Interviewer: The target is a MoaD/ThiS family protein from Chloroflexota. What does the binding site look like?

Designer: It spans strands bearing aromatic side chains, nearby loops and a bit of helix, and it includes several arginines. The structures and binding effects discussed here are all computed, with nothing measured at the bench.

Interviewer: The target sequence is: MYPKCDSGLEILLAQVKLFGNLRQYFQKRQLTINGRTVRDILAELCAESPAFCTAVTDDDGLRPFIKITVNGRDIQLENGLDTAVTNKDTIAIFPPIAGG

The starting minibinder, 87 residues long, is: SLRQKRAVIKLVRRVRRIAEEVGENEEYARIAYSFAKKGGKDDLIDALEETLAVLDYLEQEQPNSPYYPTILAYKAEAERLLAEVAA

Modelled complex:
């Protein structure tokens, strides 16, 4: 088994962590996804799981109370969905908090 | 297990206190605490992964804080607990 330049492809993809009930749509806690912005990342996730897309987006974009961070910083403190991401970044997506 | 839940709650509460003291990532520390209180296996994993994200952020943004050695110690404890709960 001789993968070609496989060591480069995995490094080029941003890491996405899914919290709470969001992991059910991919059967994983984290994924590697291609994208240049948070919007691109969401578009890829939506394409792979329409059910995820319904859970996190609505007619106005990101549903209220869905939270997204890049390297621990809330994207609302950056450029929102246009926040740039690289293969060094970790994006975390959280469902609405229930209490606490 | 109940032992694991108690250990996770204790750690997350301590991390939340640091986040509040330094004024950074308090909301996300509260999110971690809400997962820990639910107490299911997946909830404890979520609490620990979020707690690690808060600690990673604090390590990067608070290198001169008197809490820096404690942040590092809590990262190691969170990683240990995560491996234990996930096994």

Each step makes a swap in the binder and compares it with the parent sequence, meaning the best design so far. The binder's Ile31, in helix 2, rests against target Phe94 and Ile97. Is it true that I31L would leave binding unaffected?

Designer: No, binding is predicted to drop, so Ile31 stays. The variant cannot be placed reliably on the target. Leucine is similarly hydrophobic but branches farther from the backbone, so shape may matter here.

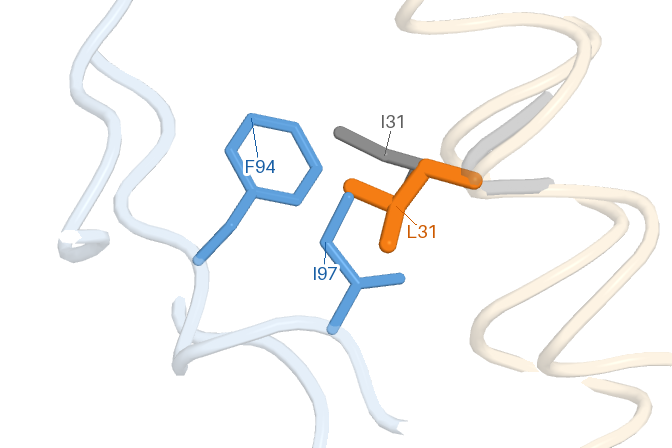
I31L, overlaid on the parent's pose beside target Phe94 and Ile97, with the old side chain gray, the new one orange and target residues blue. Throughout, dashed lines are the polar contacts of just the one model drawn; the description keeps to bonds found in a majority of the models.

Interviewer: Binder Asp42, in helix 3, touches target Arg23 and forms a salt bridge with Arg29. Predict the consequence of D42E for target engagement.

Designer: Probably no change, and the parent sequence stands. Glutamate keeps the Arg29 bridge but loses the Arg23 contact, suggesting that either acid can serve here.

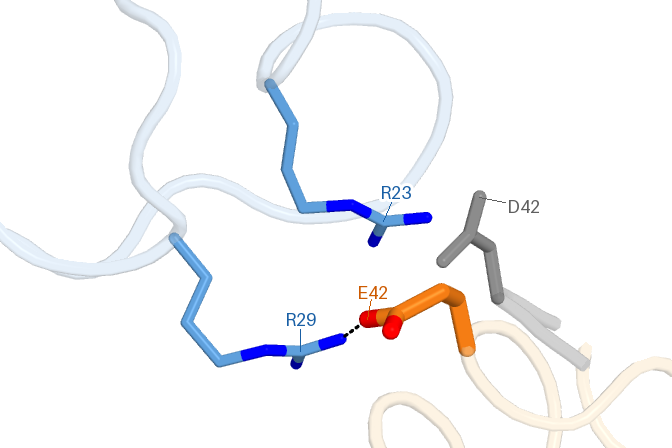
D42E with target Arg23 and Arg29.

Interviewer: Binder Tyr57, also in helix 3, lies against target Arg73 and hydrogen-bonds to it. Does Y57S reduce affinity?

Designer: Yes, predicted affinity decreases, so tyrosine stays. No dependable bound arrangement emerges. Serine has a hydroxyl too, but presumably lacks the reach and the broad ring that suit an arginine neighbour.

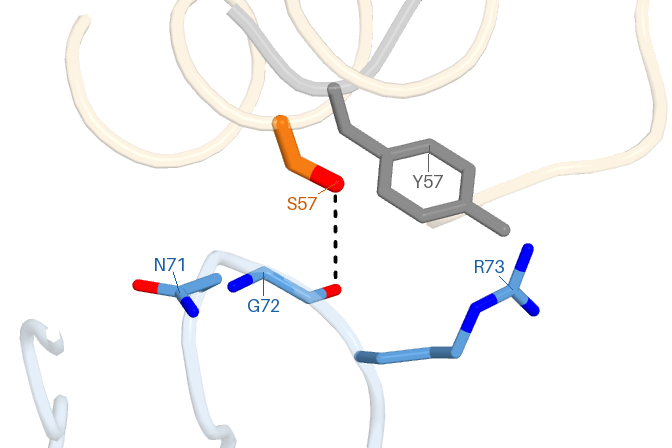
Y57S with target Asn71, Gly72 and Arg73.

Interviewer: Farther along helix 3, binder Gln60 has no consistent contact with the target. Would Q60R bind any differently from the parent sequence?

Designer: Yes, much more strongly in the prediction, and the swap is carried forward. Arg60 hydrogen-bonds to the backbone of target Asn71, and a backbone hydrogen bond appears between binder Asp42 and target Arg29. Arginine's length probably lets it reach a loop that glutamine cannot hold.

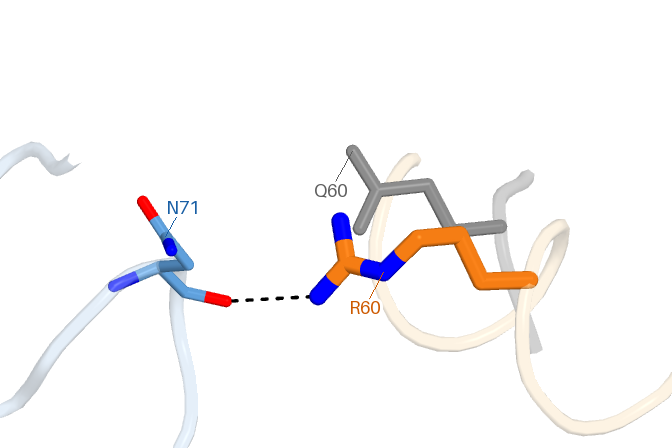
Q60R with target Asn71.

Interviewer: Binder Asp46, in helix 3, touches target Phe19, hydrogen-bonds to the Gly20 backbone and forms salt bridges with Arg23 and Arg29. Does D46Q improve binding, or is it a liability?

Designer: It is predicted to be a severe liability, so Asp46 stays. The variant's placement is too uncertain for contacts to be read. Glutamine is longer and neutral, probably a poor match for a spot between arginines.

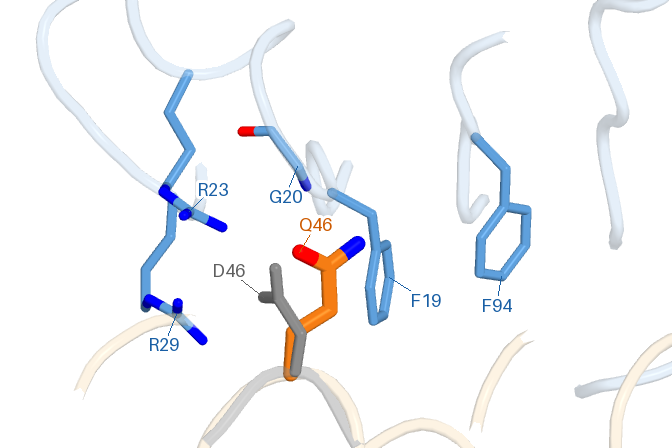
D46Q, overlaid on the parent's pose, with target Phe19, Gly20, Arg23, Arg29 and Phe94.

Interviewer: One helical turn along, binder Glu50 sits against target Phe94. Is it true that E50T would leave binding unaffected?

Designer: No, binding is expected to rise, and Thr50 joins the parent sequence. It still touches Phe94. Binder Phe35 gains contact with that same ring, and binder Tyr57 meets target Gly72 while losing its hydrogen bond to Arg73. Binder Glu49 also loses its salt bridge to target Arg29. A compact, uncharged side chain likely suits the aromatic surface better than a carboxylate, which prefers water.

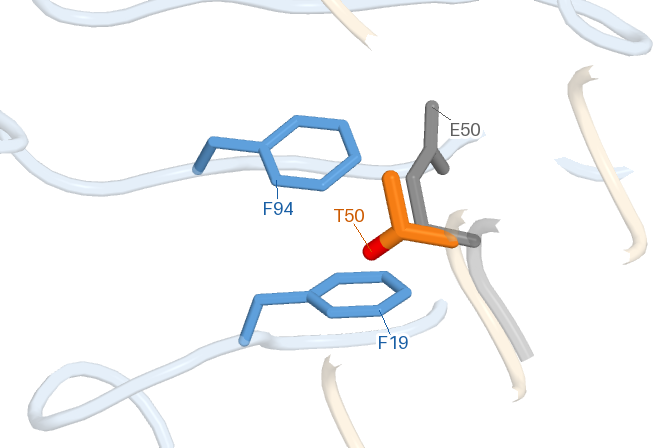
E50T with target Phe19 and Phe94.

Interviewer: In helix 2, binder Phe35 now contacts target Phe19, Gly20, Phe94 and Ile97. What do you predict for engagement with F35I?

Designer: Probably far weaker engagement, so phenylalanine is kept. Ile35 reaches only target Ile97. Binder Tyr57 trades its contact with target Gly72 for the Arg73 hydrogen bond, and binder Glu27 stops packing against target Lys67. Being hydrophobic is apparently not enough, as spanning this patch seems to take a broad ring.

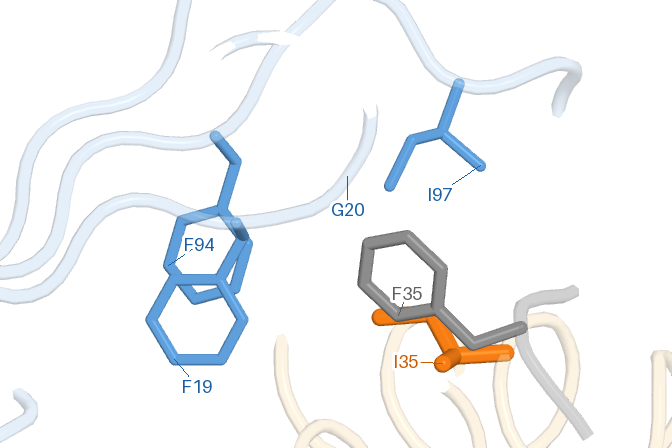
F35I with target Phe19, Gly20, Phe94 and Ile97.

Interviewer: Binder Ile45, in helix 3, leans on target Arg29. Does I45K reduce affinity?

Designer: Yes, computed affinity falls sharply, and Ile45 remains. Lysine still touches Arg29, so the contacts alone don't explain the loss. Repulsion between the positive charges is a plausible cause.

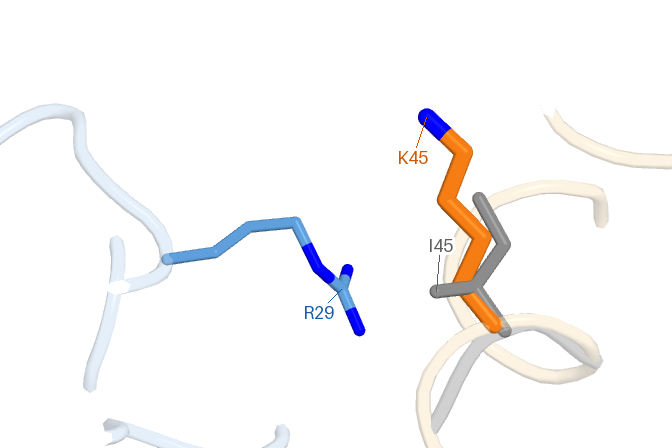
I45K with target Arg29.

Interviewer: Back to binder Asp46, which engages target Phe19, Gly20, Arg23 and Arg29. Would D46G bind any differently from the parent sequence?

Designer: Yes, far more weakly as modelled, so the swap is dropped. There is no trustworthy picture of the complex. Glycine removes the carboxylate and tends to loosen helices, and either effect could contribute.

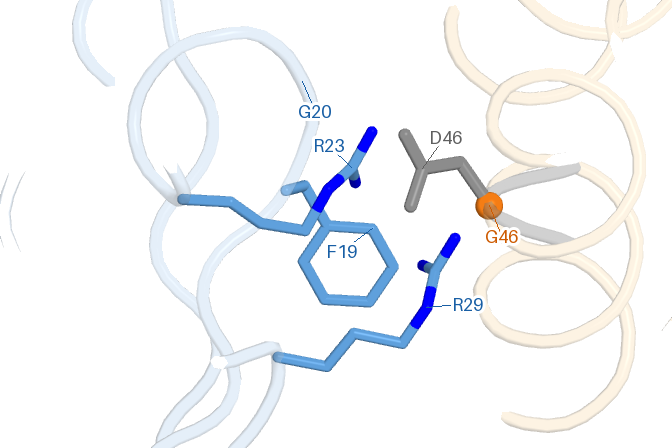
D46G, overlaid on the parent's pose, with target Phe19, Gly20, Arg23 and Arg29.

Interviewer: Binder Ser34, in helix 2, only grazes the target's tail, from Ile97 to Gly100. Does S34Y improve binding, or is it a liability?

Designer: Neither; it is predicted to be neutral, and serine stays. Tyrosine settles against target Ile97, but extra contact beside a possibly mobile tail may be worth little.

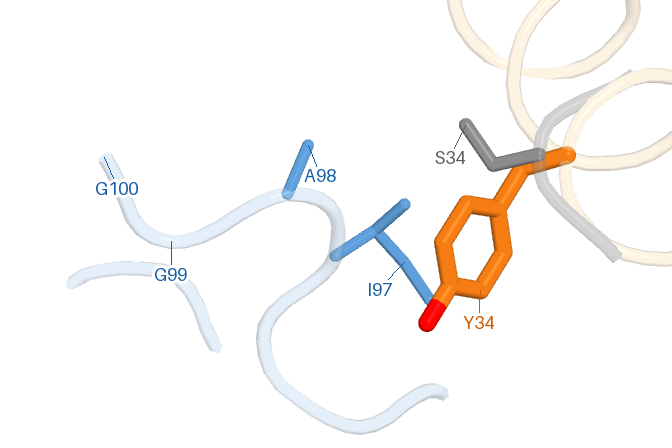
S34Y with target Ile97, Ala98, Gly99 and Gly100.

Interviewer: With Arg60 and Thr50 now in the binder, its Ile31 still meets target Phe94 and Ile97. Would I31L leave binding unaffected in this setting?

Designer: No, predicted binding drops again, and isoleucine is retained. This time leucine can be seen touching the same residues, while binder Tyr57 regains its hydrogen bond to target Arg73. Those contacts don't account for the drop, though isoleucine's branching may give a snugger fit.

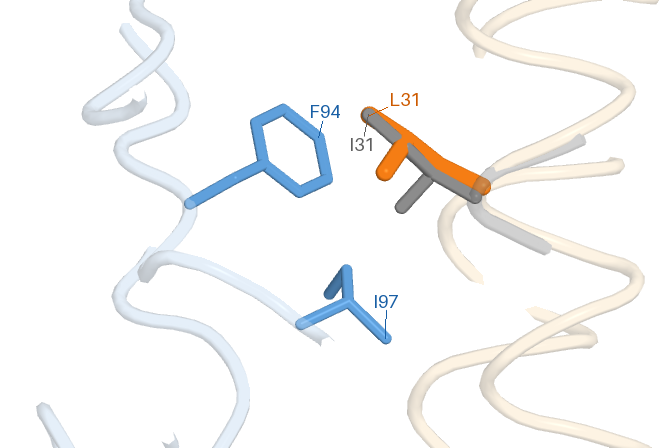
I31L with target Phe94 and Ile97.

Interviewer: Binder Ala53, in helix 3, just brushes target Gly72. Predict the consequence of A53I for engagement.

Designer: Probably stronger engagement, and Ile53 enters the parent sequence. It reaches target Phe19, and the hydrogen bond from binder Tyr57 to target Arg73 returns. The larger nonpolar side chain likely fills space that alanine leaves empty beside the ring.

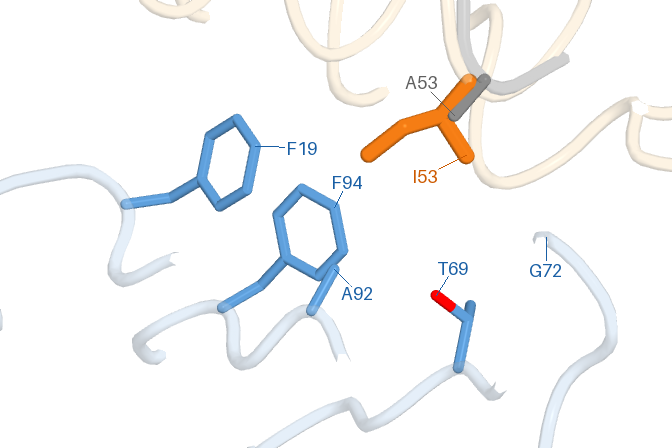
A53I with target Phe19, Thr69, Gly72, Ala92 and Phe94.

Interviewer: With the binder's Ile53 now against target Phe19, does I53H reduce affinity?

Designer: Yes, modelled affinity decreases greatly, so Ile53 stays. Histidine hydrogen-bonds to target Thr69 and touches Gly72, but gives up Phe19. The new hydrogen bond apparently cannot repay the lost nonpolar contact and the cost of tucking in a polar ring.

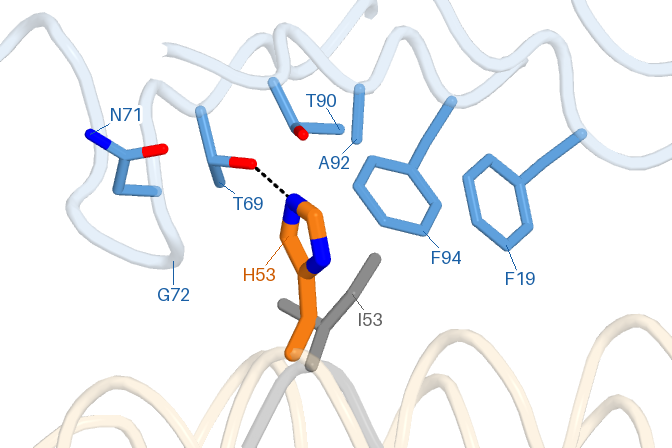
I53H with nearby target residues, including Phe19, Thr69, Gly72 and Phe94.

Interviewer: Binder Arg60 lies along target Asn71 and hydrogen-bonds to its backbone. Would R60A bind any differently from the parent sequence?

Designer: Yes, it is expected to bind more weakly, and arginine is kept. Alanine makes no lasting target contact, and binder Glu27 loses its packing against target Lys67. Neither alanine nor glutamine holds the Asn71 loop, which argues for a long hydrogen-bond donor.

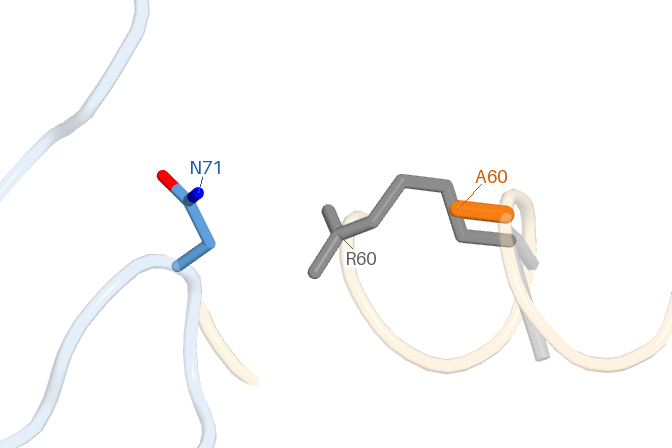
R60A with target Asn71.

Interviewer: Binder Thr50 touches target Phe94. Is T50I an improvement or a liability?

Designer: Neither, according to the prediction, so threonine remains. Isoleucine contacts target Phe19 as well as Phe94, but binder Phe35 loses its own contact with Phe94. These changes may cancel. Since threonine and isoleucine fare alike, the earlier gain may come mainly from removing glutamate.

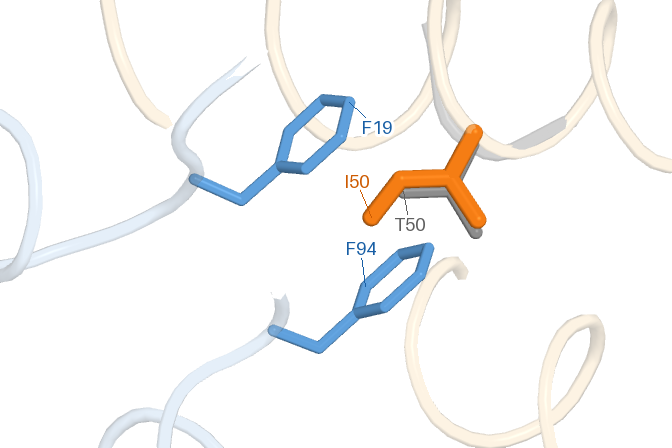
T50I with target Phe19 and Phe94.

Interviewer: Binder Asp46 still contacts target Phe19 and Gly20 and bridges to Arg23 and Arg29. Is it true that D46E would leave binding unaffected?

Designer: No, computed binding drops steeply, and aspartate stays. Glutamate keeps the Phe19, Gly20 and Arg23 interactions but loses the Arg29 bridge. Binder Phe35 comes away from target Gly20, and binder Asp42 loses its contact with target Arg23 and its backbone hydrogen bond with Arg29. Taken with glutamine and glycine, this suggests that the position needs both negative charge and aspartate's short reach.

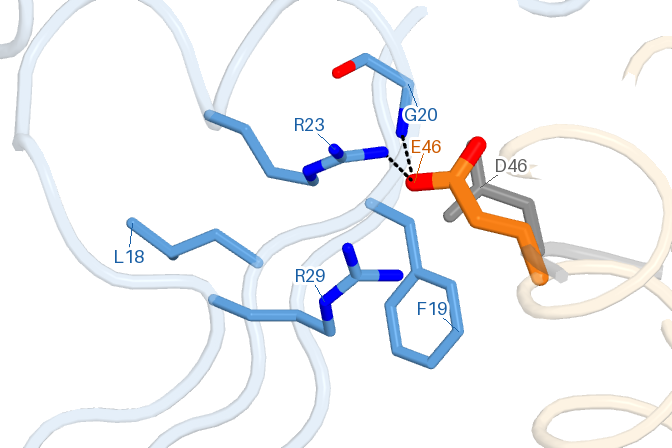
D46E with target Leu18, Phe19, Gly20, Arg23 and Arg29.

Interviewer: Which design comes out best overall?

Designer: The one carrying E50T+A53I+Q60R. It is predicted to bind far better than the start, and its interface is modelled with confidence.

Its sequence is: SLRQKRAVIKLVRRVRRIAEEVGENEEYARIAYSFAKKGGKDDLIDALETTLIVLDYLEREQPNSPYYPTILAYKAEAERLLAEVAA

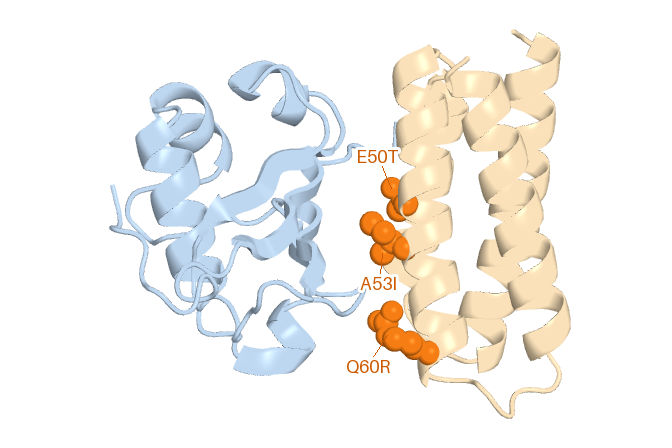
The whole final complex, with the target pale blue, the binder pale orange and the side chains of E50T+A53I+Q60R as orange spheres.

Interviewer: So what does this target want from a binder?

Designer: The predictions favor well-fitted, uncharged cover over target Phe19, Phe94 and Ile97. On the binder, that means a phenylalanine ring at 35, isoleucine at 31 and 53, and threonine or isoleucine at 50. Facing target Arg23 and Arg29, they favor aspartate specifically at 46, either acid at 42 and nonpolar isoleucine at 45.

Along the target loop from Asn71 to Arg73, they favor long side chains that can hydrogen-bond, as binder Tyr57 and Arg60 do. Binder Asn25, Glu27 and Tyr28 also contact the target, but no swap tests them.

The predictions argue against a positive charge at 45, glutamate at 50, a polar ring at 53 and smaller side chains at 35, 53, 57 or 60, while added bulk at 34 brings no evident gain. They also counsel care with swaps that look conservative, since leucine at 31 and glutamate at 46 keep the chemistry yet lower predicted binding.